The target is an RNA-binding protein from Flavobacteriales.

Target sequence: MRVDKFLWSVRVFKTRSLATAAIREGKVFVGGVLIKASREVKPGEQISVRRNGITREWKVMDLPRSRVGASLVEHYTIEVTSQEELDKMETIRISRRKAPKMLGRPTKRNRRDWNKWMQ

Starting binder sequence: HRRLINRILARIIKILIRIVKKTASPEGRDKLEEFGDDANTLLNDELSEDESIDMLIFASFGIIKIVRNNPNMSKKDKRIIIRILKIIIRILLQ

Predicted complex (target, then binder):
Amino acid sequence: MRVDKFLWSVRVFKTRSLATAAIREGKVFVGGVLIKASREVKPGEQISVRRNGITREWKVMDLPRSRVGASLVEHYTIEVTSQEELDKMETIRISRRKAPKMLGRPTKRNRRDWNKWMQ
Amino acid sequence: HRRLINRILARIIKILIRIVKKTASPEGRDKLEEFGDDANTLLNDELSEDESIDMLIFASFGIIKIVRNNPNMSKKDKRIIIRILKIIIRILLQ
């Protein structure tokens, strides 16, 4: 199973495109090694995702067919993030939000400029 | 209503993905599957309205690029599919 699909399937990312983007930005590691989007994962491997100075880590327990409900996530992955990183996450959560951002067009252009391009 | 429109557009995008996949390269098929999974996330009510609009626009431009670069698709089919995707983008930008 591709890492991007796995991370999306176990709800680490809201969309598969967000997972793919994080991999392209060099934020995702398997076994400590920077990976390409085509990298597959197997049970027993460990995935690290780095964002905002925080490194979250998961151990792959099993491979889902696709995106699973939140109550089922623990059947496929276990978060093994260090307590130091968990404490940082809690501090940041209290002071600001960590909602993932959607991929989209640059916001420098308003939507009316896109209409010009579409003619 | 915007939510209903976005769901209809997501379903149209899934149909277009299925059509383009038939002649796409292995790399193009992988990207089309990614967009399909994104559309399914929308259809499962897991995205806000703004997130849905951004995702649909991103997928639409991505599919246009795949279609333009597809040597195994007829010029007629390319024009039809790209025109539909441009209409989708126009709807989303209003």

All structures and binding outcomes here are computed predictions, untested by experiment.

## Trial 1

With Glu33Tyr, Glu34Tyr and Glu46Tyr, the binder is predicted to fall far short of the reference, initially the starting design. In the reference's second helix, Glu33 grazes target Arg16, while Glu34 hydrogen-bonds to target Ser17 and Thr20. Loop residue Glu46 forms salt bridges with target Arg11 and Arg67. The variant cannot be placed reliably, but bulky, neutral rings plausibly suit this basic surface poorly.

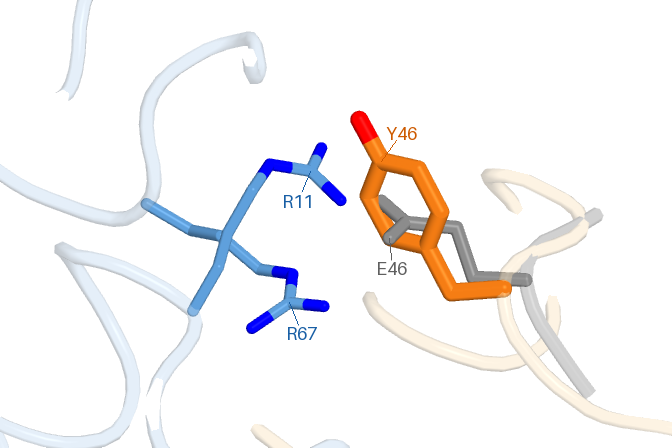
Glu46Tyr overlaid on the earlier pose near target Arg11 and Arg67, with the old side chain gray, the new one orange and target residues blue. The close-ups each come from a single predicted structure, whose polar contacts are dashed; the description keeps to bonds found in a majority of the models.

## Trial 2

Glu34Asn, Arg68Gln and Lys86Leu together weaken predicted binding. Asparagine may be too short for Glu34's hydrogen bonds. The other mutations alter Arg68, which brushes target Trp117 from the third helix, and Lys86, which rests on target Trp117 and Met118 from the fourth. With the new pose uncertain, the cause remains open.

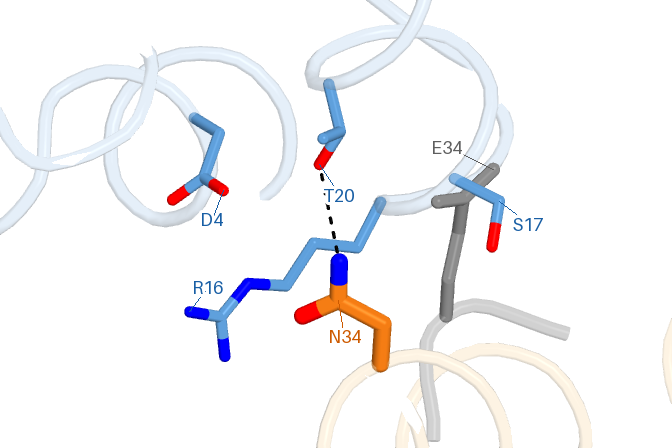
Glu34Asn beside target Asp4, Arg16, Ser17 and Thr20.

## Trial 3

In simulations, the Asp37Phe, Glu51Trp and Asp54Ser variant binds far less favorably than the reference. Binder Asp37 lies against target Trp8 and pairs with Arg16, Glu51 pairs with target Lys14, and Asp54 makes only glancing contact. No dependable pose emerges, although trading two salt bridges for aromatic bulk is a likely cost.

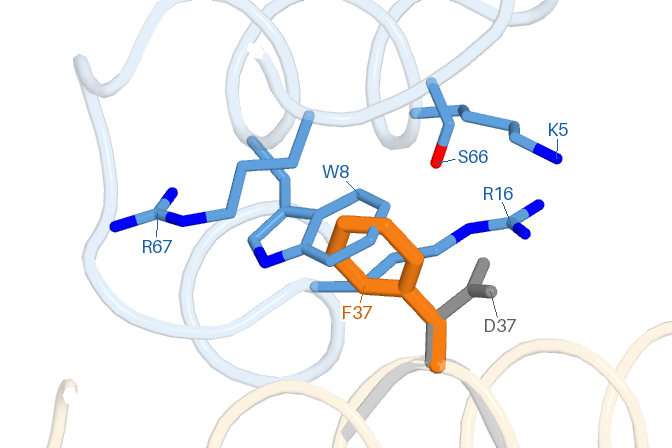
Asp37Phe overlaid on the earlier pose, among target Lys5, Trp8, Arg16 and Arg67.

## Trial 4

A binder carrying Phe35Leu, Asp37Met and Asp54Phe is predicted to underperform the reference by a wide margin. Phe35 and Asp54 only skim the target, so suspicion falls on position 37: methionine is flexible but cannot pair with target Arg16. This is an inference, since the mutations come together and the pose is unresolved.

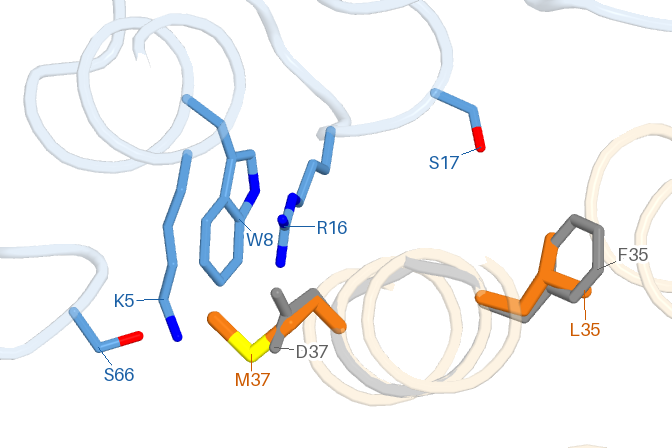
Asp37Met and Phe35Leu overlaid on the earlier pose, near target Lys5, Trp8, Arg16 and Ser17.

## Trial 5

Leu47Met alone makes predicted binding worse. From the binder's loop, Leu47 nestles against target Lys14 and Thr15. Methionine is also hydrophobic, so leucine's compact, branched shape may matter, though the variant's placement is too uncertain to tell.

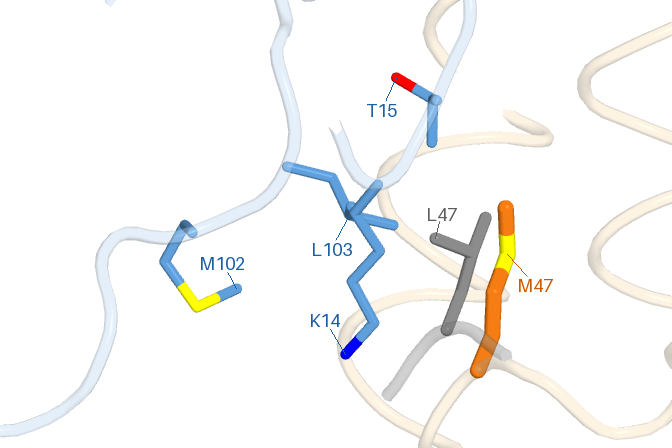
Leu47Met near target Lys14, Thr15, Met102 and Leu103.

## Trial 6

The modelled Lys31Met and Glu34Gln variant binds more favorably and becomes the reference. Both mutations remove a like-charge pairing: binder Lys31 sat near target Arg24, and Glu34 near target Asp4. Met31 makes no lasting contact, while Gln34 retains the packing and the hydrogen bonds to target Ser17 and Thr20. Reduced repulsion could explain the gain, but neither mutation is isolated.

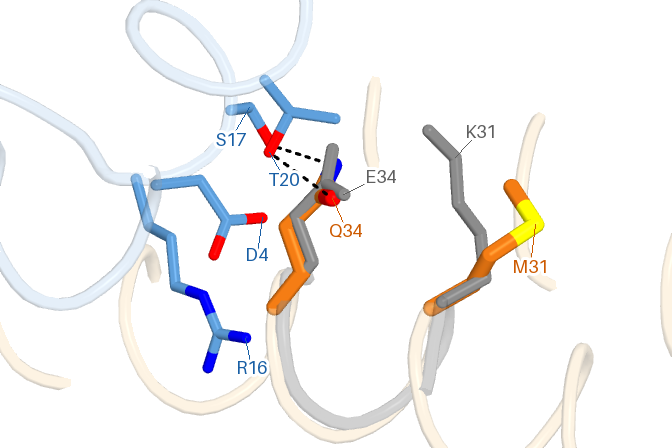
Glu34Gln and Lys31Met, with target Asp4, Arg16, Ser17 and Thr20.

## Trial 7

With Asp45Gly, the binder is predicted to perform much like the reference, which stays. This loop position has no stable target contact in either form. Elsewhere, binder Asp54 gains a salt bridge to target Arg105 and Phe58 meets target Leu103, without evident benefit.

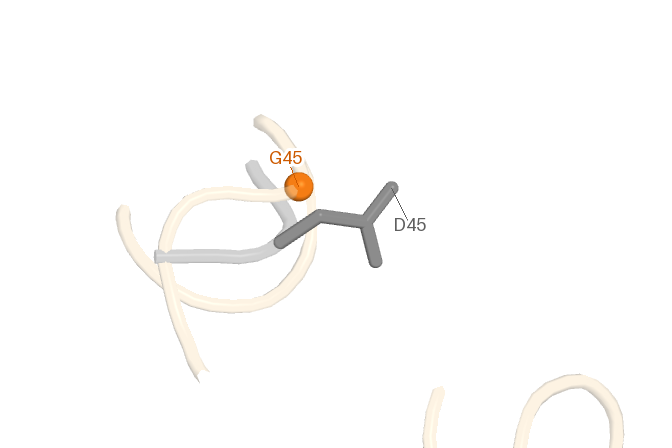
Asp45Gly, with no target residue close enough to draw.

## Trial 8

Asp37Thr, Phe58Pro and Leu93Val make predicted binding far worse. Threonine cannot reproduce Asp37's salt bridge to target Arg16. Proline may distort the third helix, where Phe58 contacts target Ser17, and valine has less reach than Leu93, which leans on target Trp114. Without a trustworthy pose, these explanations cannot be separated.

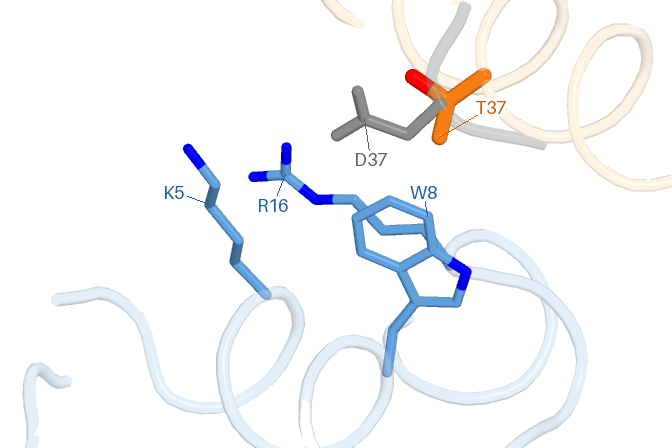
Asp37Thr beside target Lys5, Trp8 and Arg16.

## Trial 9

Simulated with the target, the Thr41Trp and Leu47Tyr variant binds much less favorably than the reference. Binder Thr41, in the second helix, hydrogen-bonds to target Trp8, and Leu47 sits against target Thr15. Large rings may crowd this patch, though the variant settles into no clear arrangement.

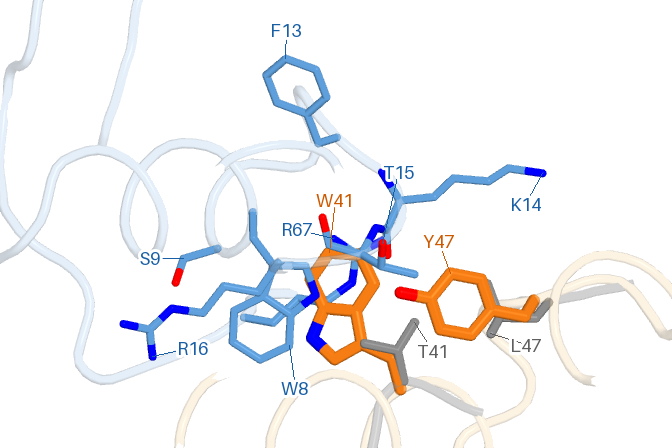
Thr41Trp and Leu47Tyr overlaid on the earlier pose, near target Trp8, Lys14, Thr15 and Arg16.

## Trial 10

Combining Met31Lys, Thr41Ser and Leu93Gln gives a binder predicted to outperform the reference, and all three carry forward. Ser41 keeps the hydrogen bond to target Trp8 and adds one to the backbone of Lys14, perhaps because a smaller side chain can approach more closely. Gln93 lets go of target Trp114, but the pose shifts and binder Phe58 meets target Trp114 and Trp117. Lys31 returns near target Arg24, so that like charge is tolerable here. No single mutation can claim the gain.

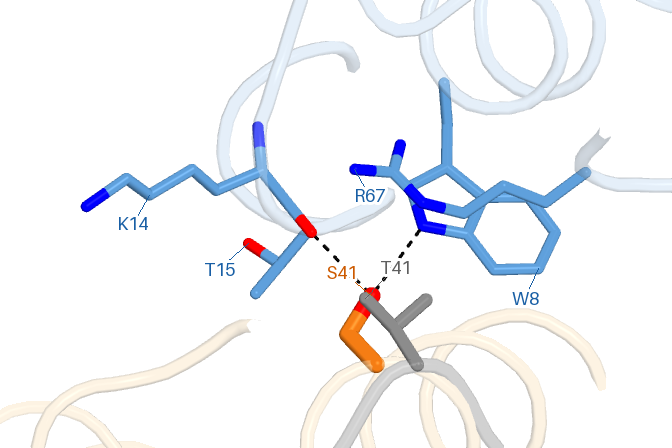
Thr41Ser among target Trp8, Lys14, Thr15 and Arg67.

## Trial 11

Glu46Asp improves predicted binding greatly and gives the new reference. Asp46 keeps the salt bridges to target Arg11 and Arg67, while its packing against Arg67 disappears, as does binder Phe58's contact with target Trp114. These contacts do not explain so large a gain. Possibly the shorter side chain holds its charge in place with less flexibility to lose on binding.

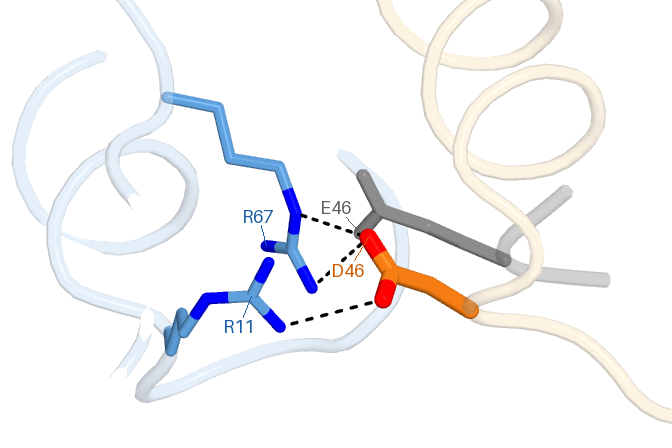
Glu46Asp with target Arg11 and Arg67.

## Trial 12

In simulations, the Asp45Gly and Asp50Glu variant binds about as favorably as the reference and is not kept. Neither the loop position nor position 50, in the third helix, engages the target consistently before or after, which fits the outcome.

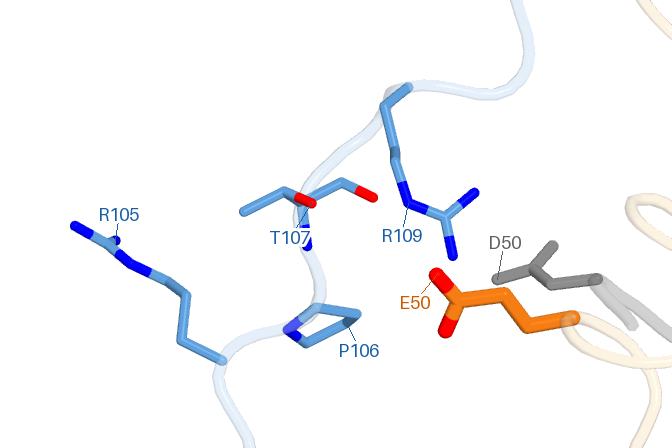
Asp50Glu with target Arg105, Pro106, Thr107 and Arg109.

## Trial 13

With Gln34Ala and Asp50Gly, the binder is predicted to trail the reference badly. Ala34 still touches target Arg16 but loses the packing and hydrogen bonds at Ser17 and Thr20. The pose moves, and binder Asp37 loses a salt bridge to target Lys5. Removing the polar side chain at 34 is the likelier cause, although Gly50, which lacks lasting target contacts, could destabilize its helix.

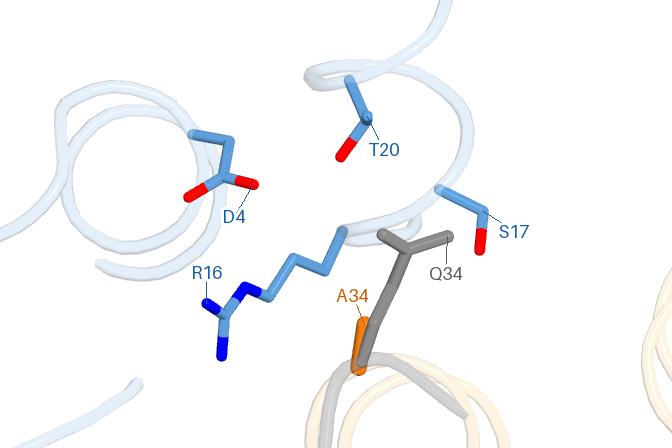
Gln34Ala beside target Asp4, Arg16, Ser17 and Thr20.

## Trial 14

Arg18Lys and Asp50Glu leave predicted binding essentially unchanged, and the reference stands. Both preserve charge, and neither position 18, in the first helix, nor position 50 holds a persistent target contact in either design.

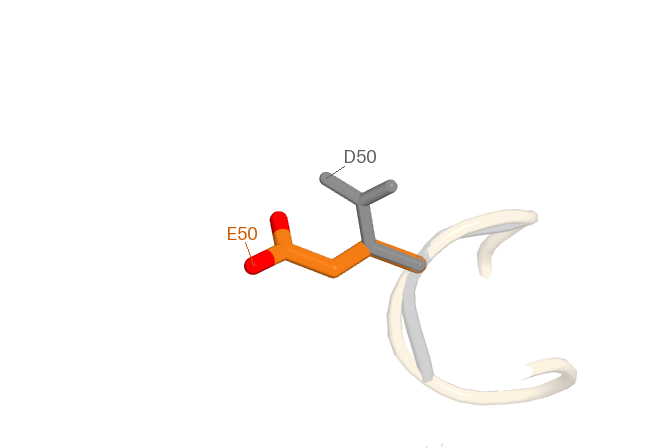
Asp50Glu, with the old binder overlaid on the new pose and no target residue close enough to draw.

## Trial 15

The modelled Glu33Trp variant binds less favorably than the reference. Tryptophan, like glutamate, only grazes target Arg16, so the contacts reveal no cause. Losing negative charge near a basic patch may be the cost.

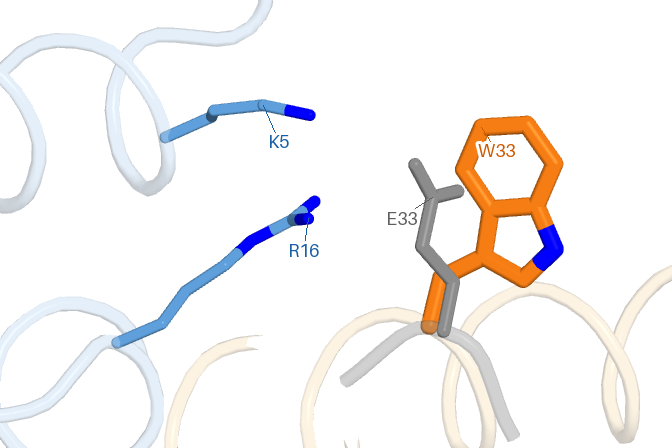
Glu33Trp near target Lys5 and Arg16.

## Trial 16

A binder with Glu33Lys, Met55Phe and Lys65Arg is predicted to do far worse than the reference. Lys33 loses the slight contact with target Arg16, and the pose shifts. In the third helix, position 55 goes from skimming target Thr15 to packing against Ser17 and Leu18, while position 65 leaves target Trp117 for the like charge of Arg24. Other contacts form, but apparently do not offset binder Asp30 parting from target Arg2 and Gln34 from target Ser17.

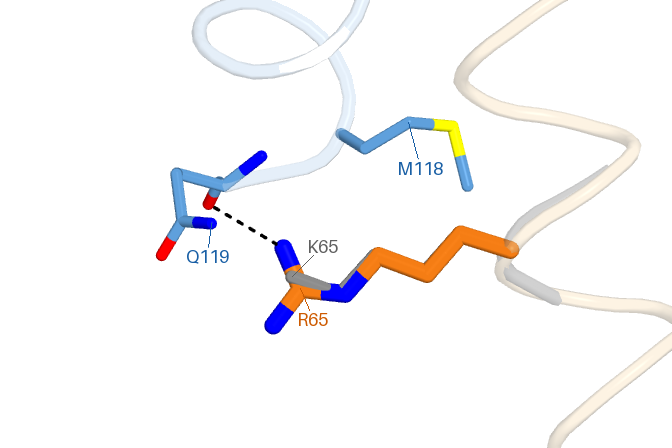
Lys65Arg near target Met118 and Gln119, with the old binder overlaid on the new pose.

## What the predictions favor

The best design comes from trial 11 and carries Glu34Gln, Thr41Ser, Glu46Asp and Leu93Gln. It is predicted to bind far better than the start, with a confidently modelled interface.

Final binder sequence: HRRLINRILARIIKILIRIVKKTASPEGRDKLEQFGDDANSLLNDDLSEDESIDMLIFASFGIIKIVRNNPNMSKKDKRIIIRILKIIIRILQQ

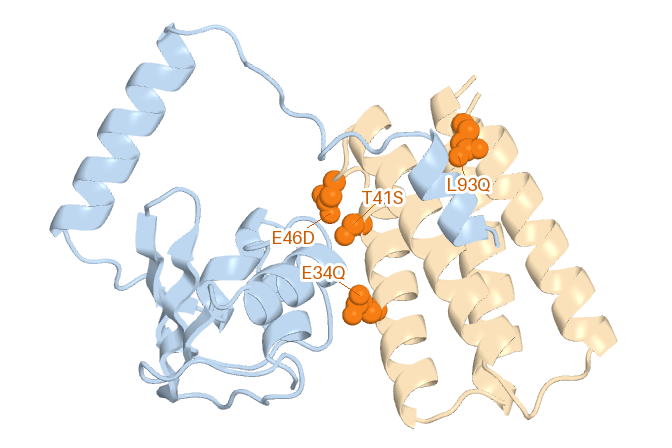
The final complex, with the target pale blue, the binder pale orange and side chains that differ from the start as orange spheres.

The predictions favor acidic binder residues facing the target's basic ones: Asp30 at Arg2, Asp37 at Lys5 and Arg16, Glu51 at Lys14, and Asp46 at Arg11 and Arg67. The advantage of aspartate over glutamate at 46 is the only gain traced to a single mutation.

Polar binder side chains supply the hydrogen bonds. Neutral Gln34 reaches target Ser17 and Thr20, Asp38 engages target Ser17 and the nearby backbone, and small Ser41 meets target Trp8 and the Lys14 backbone. Hydrophobic packing comes from binder Leu47 against target Lys14 and Thr15, Ile57 against target Trp114, and Phe61 against target Trp117 and Met118.

The models argue against losing the acid at 33 or 37, shortening the side chain at 34, replacing Leu47, or putting aromatic bulk at 34, 41, 46 or 51, though most of this evidence comes from combined mutations. Conservative swaps at 18 and 50, and glycine at 45, offer little predicted benefit.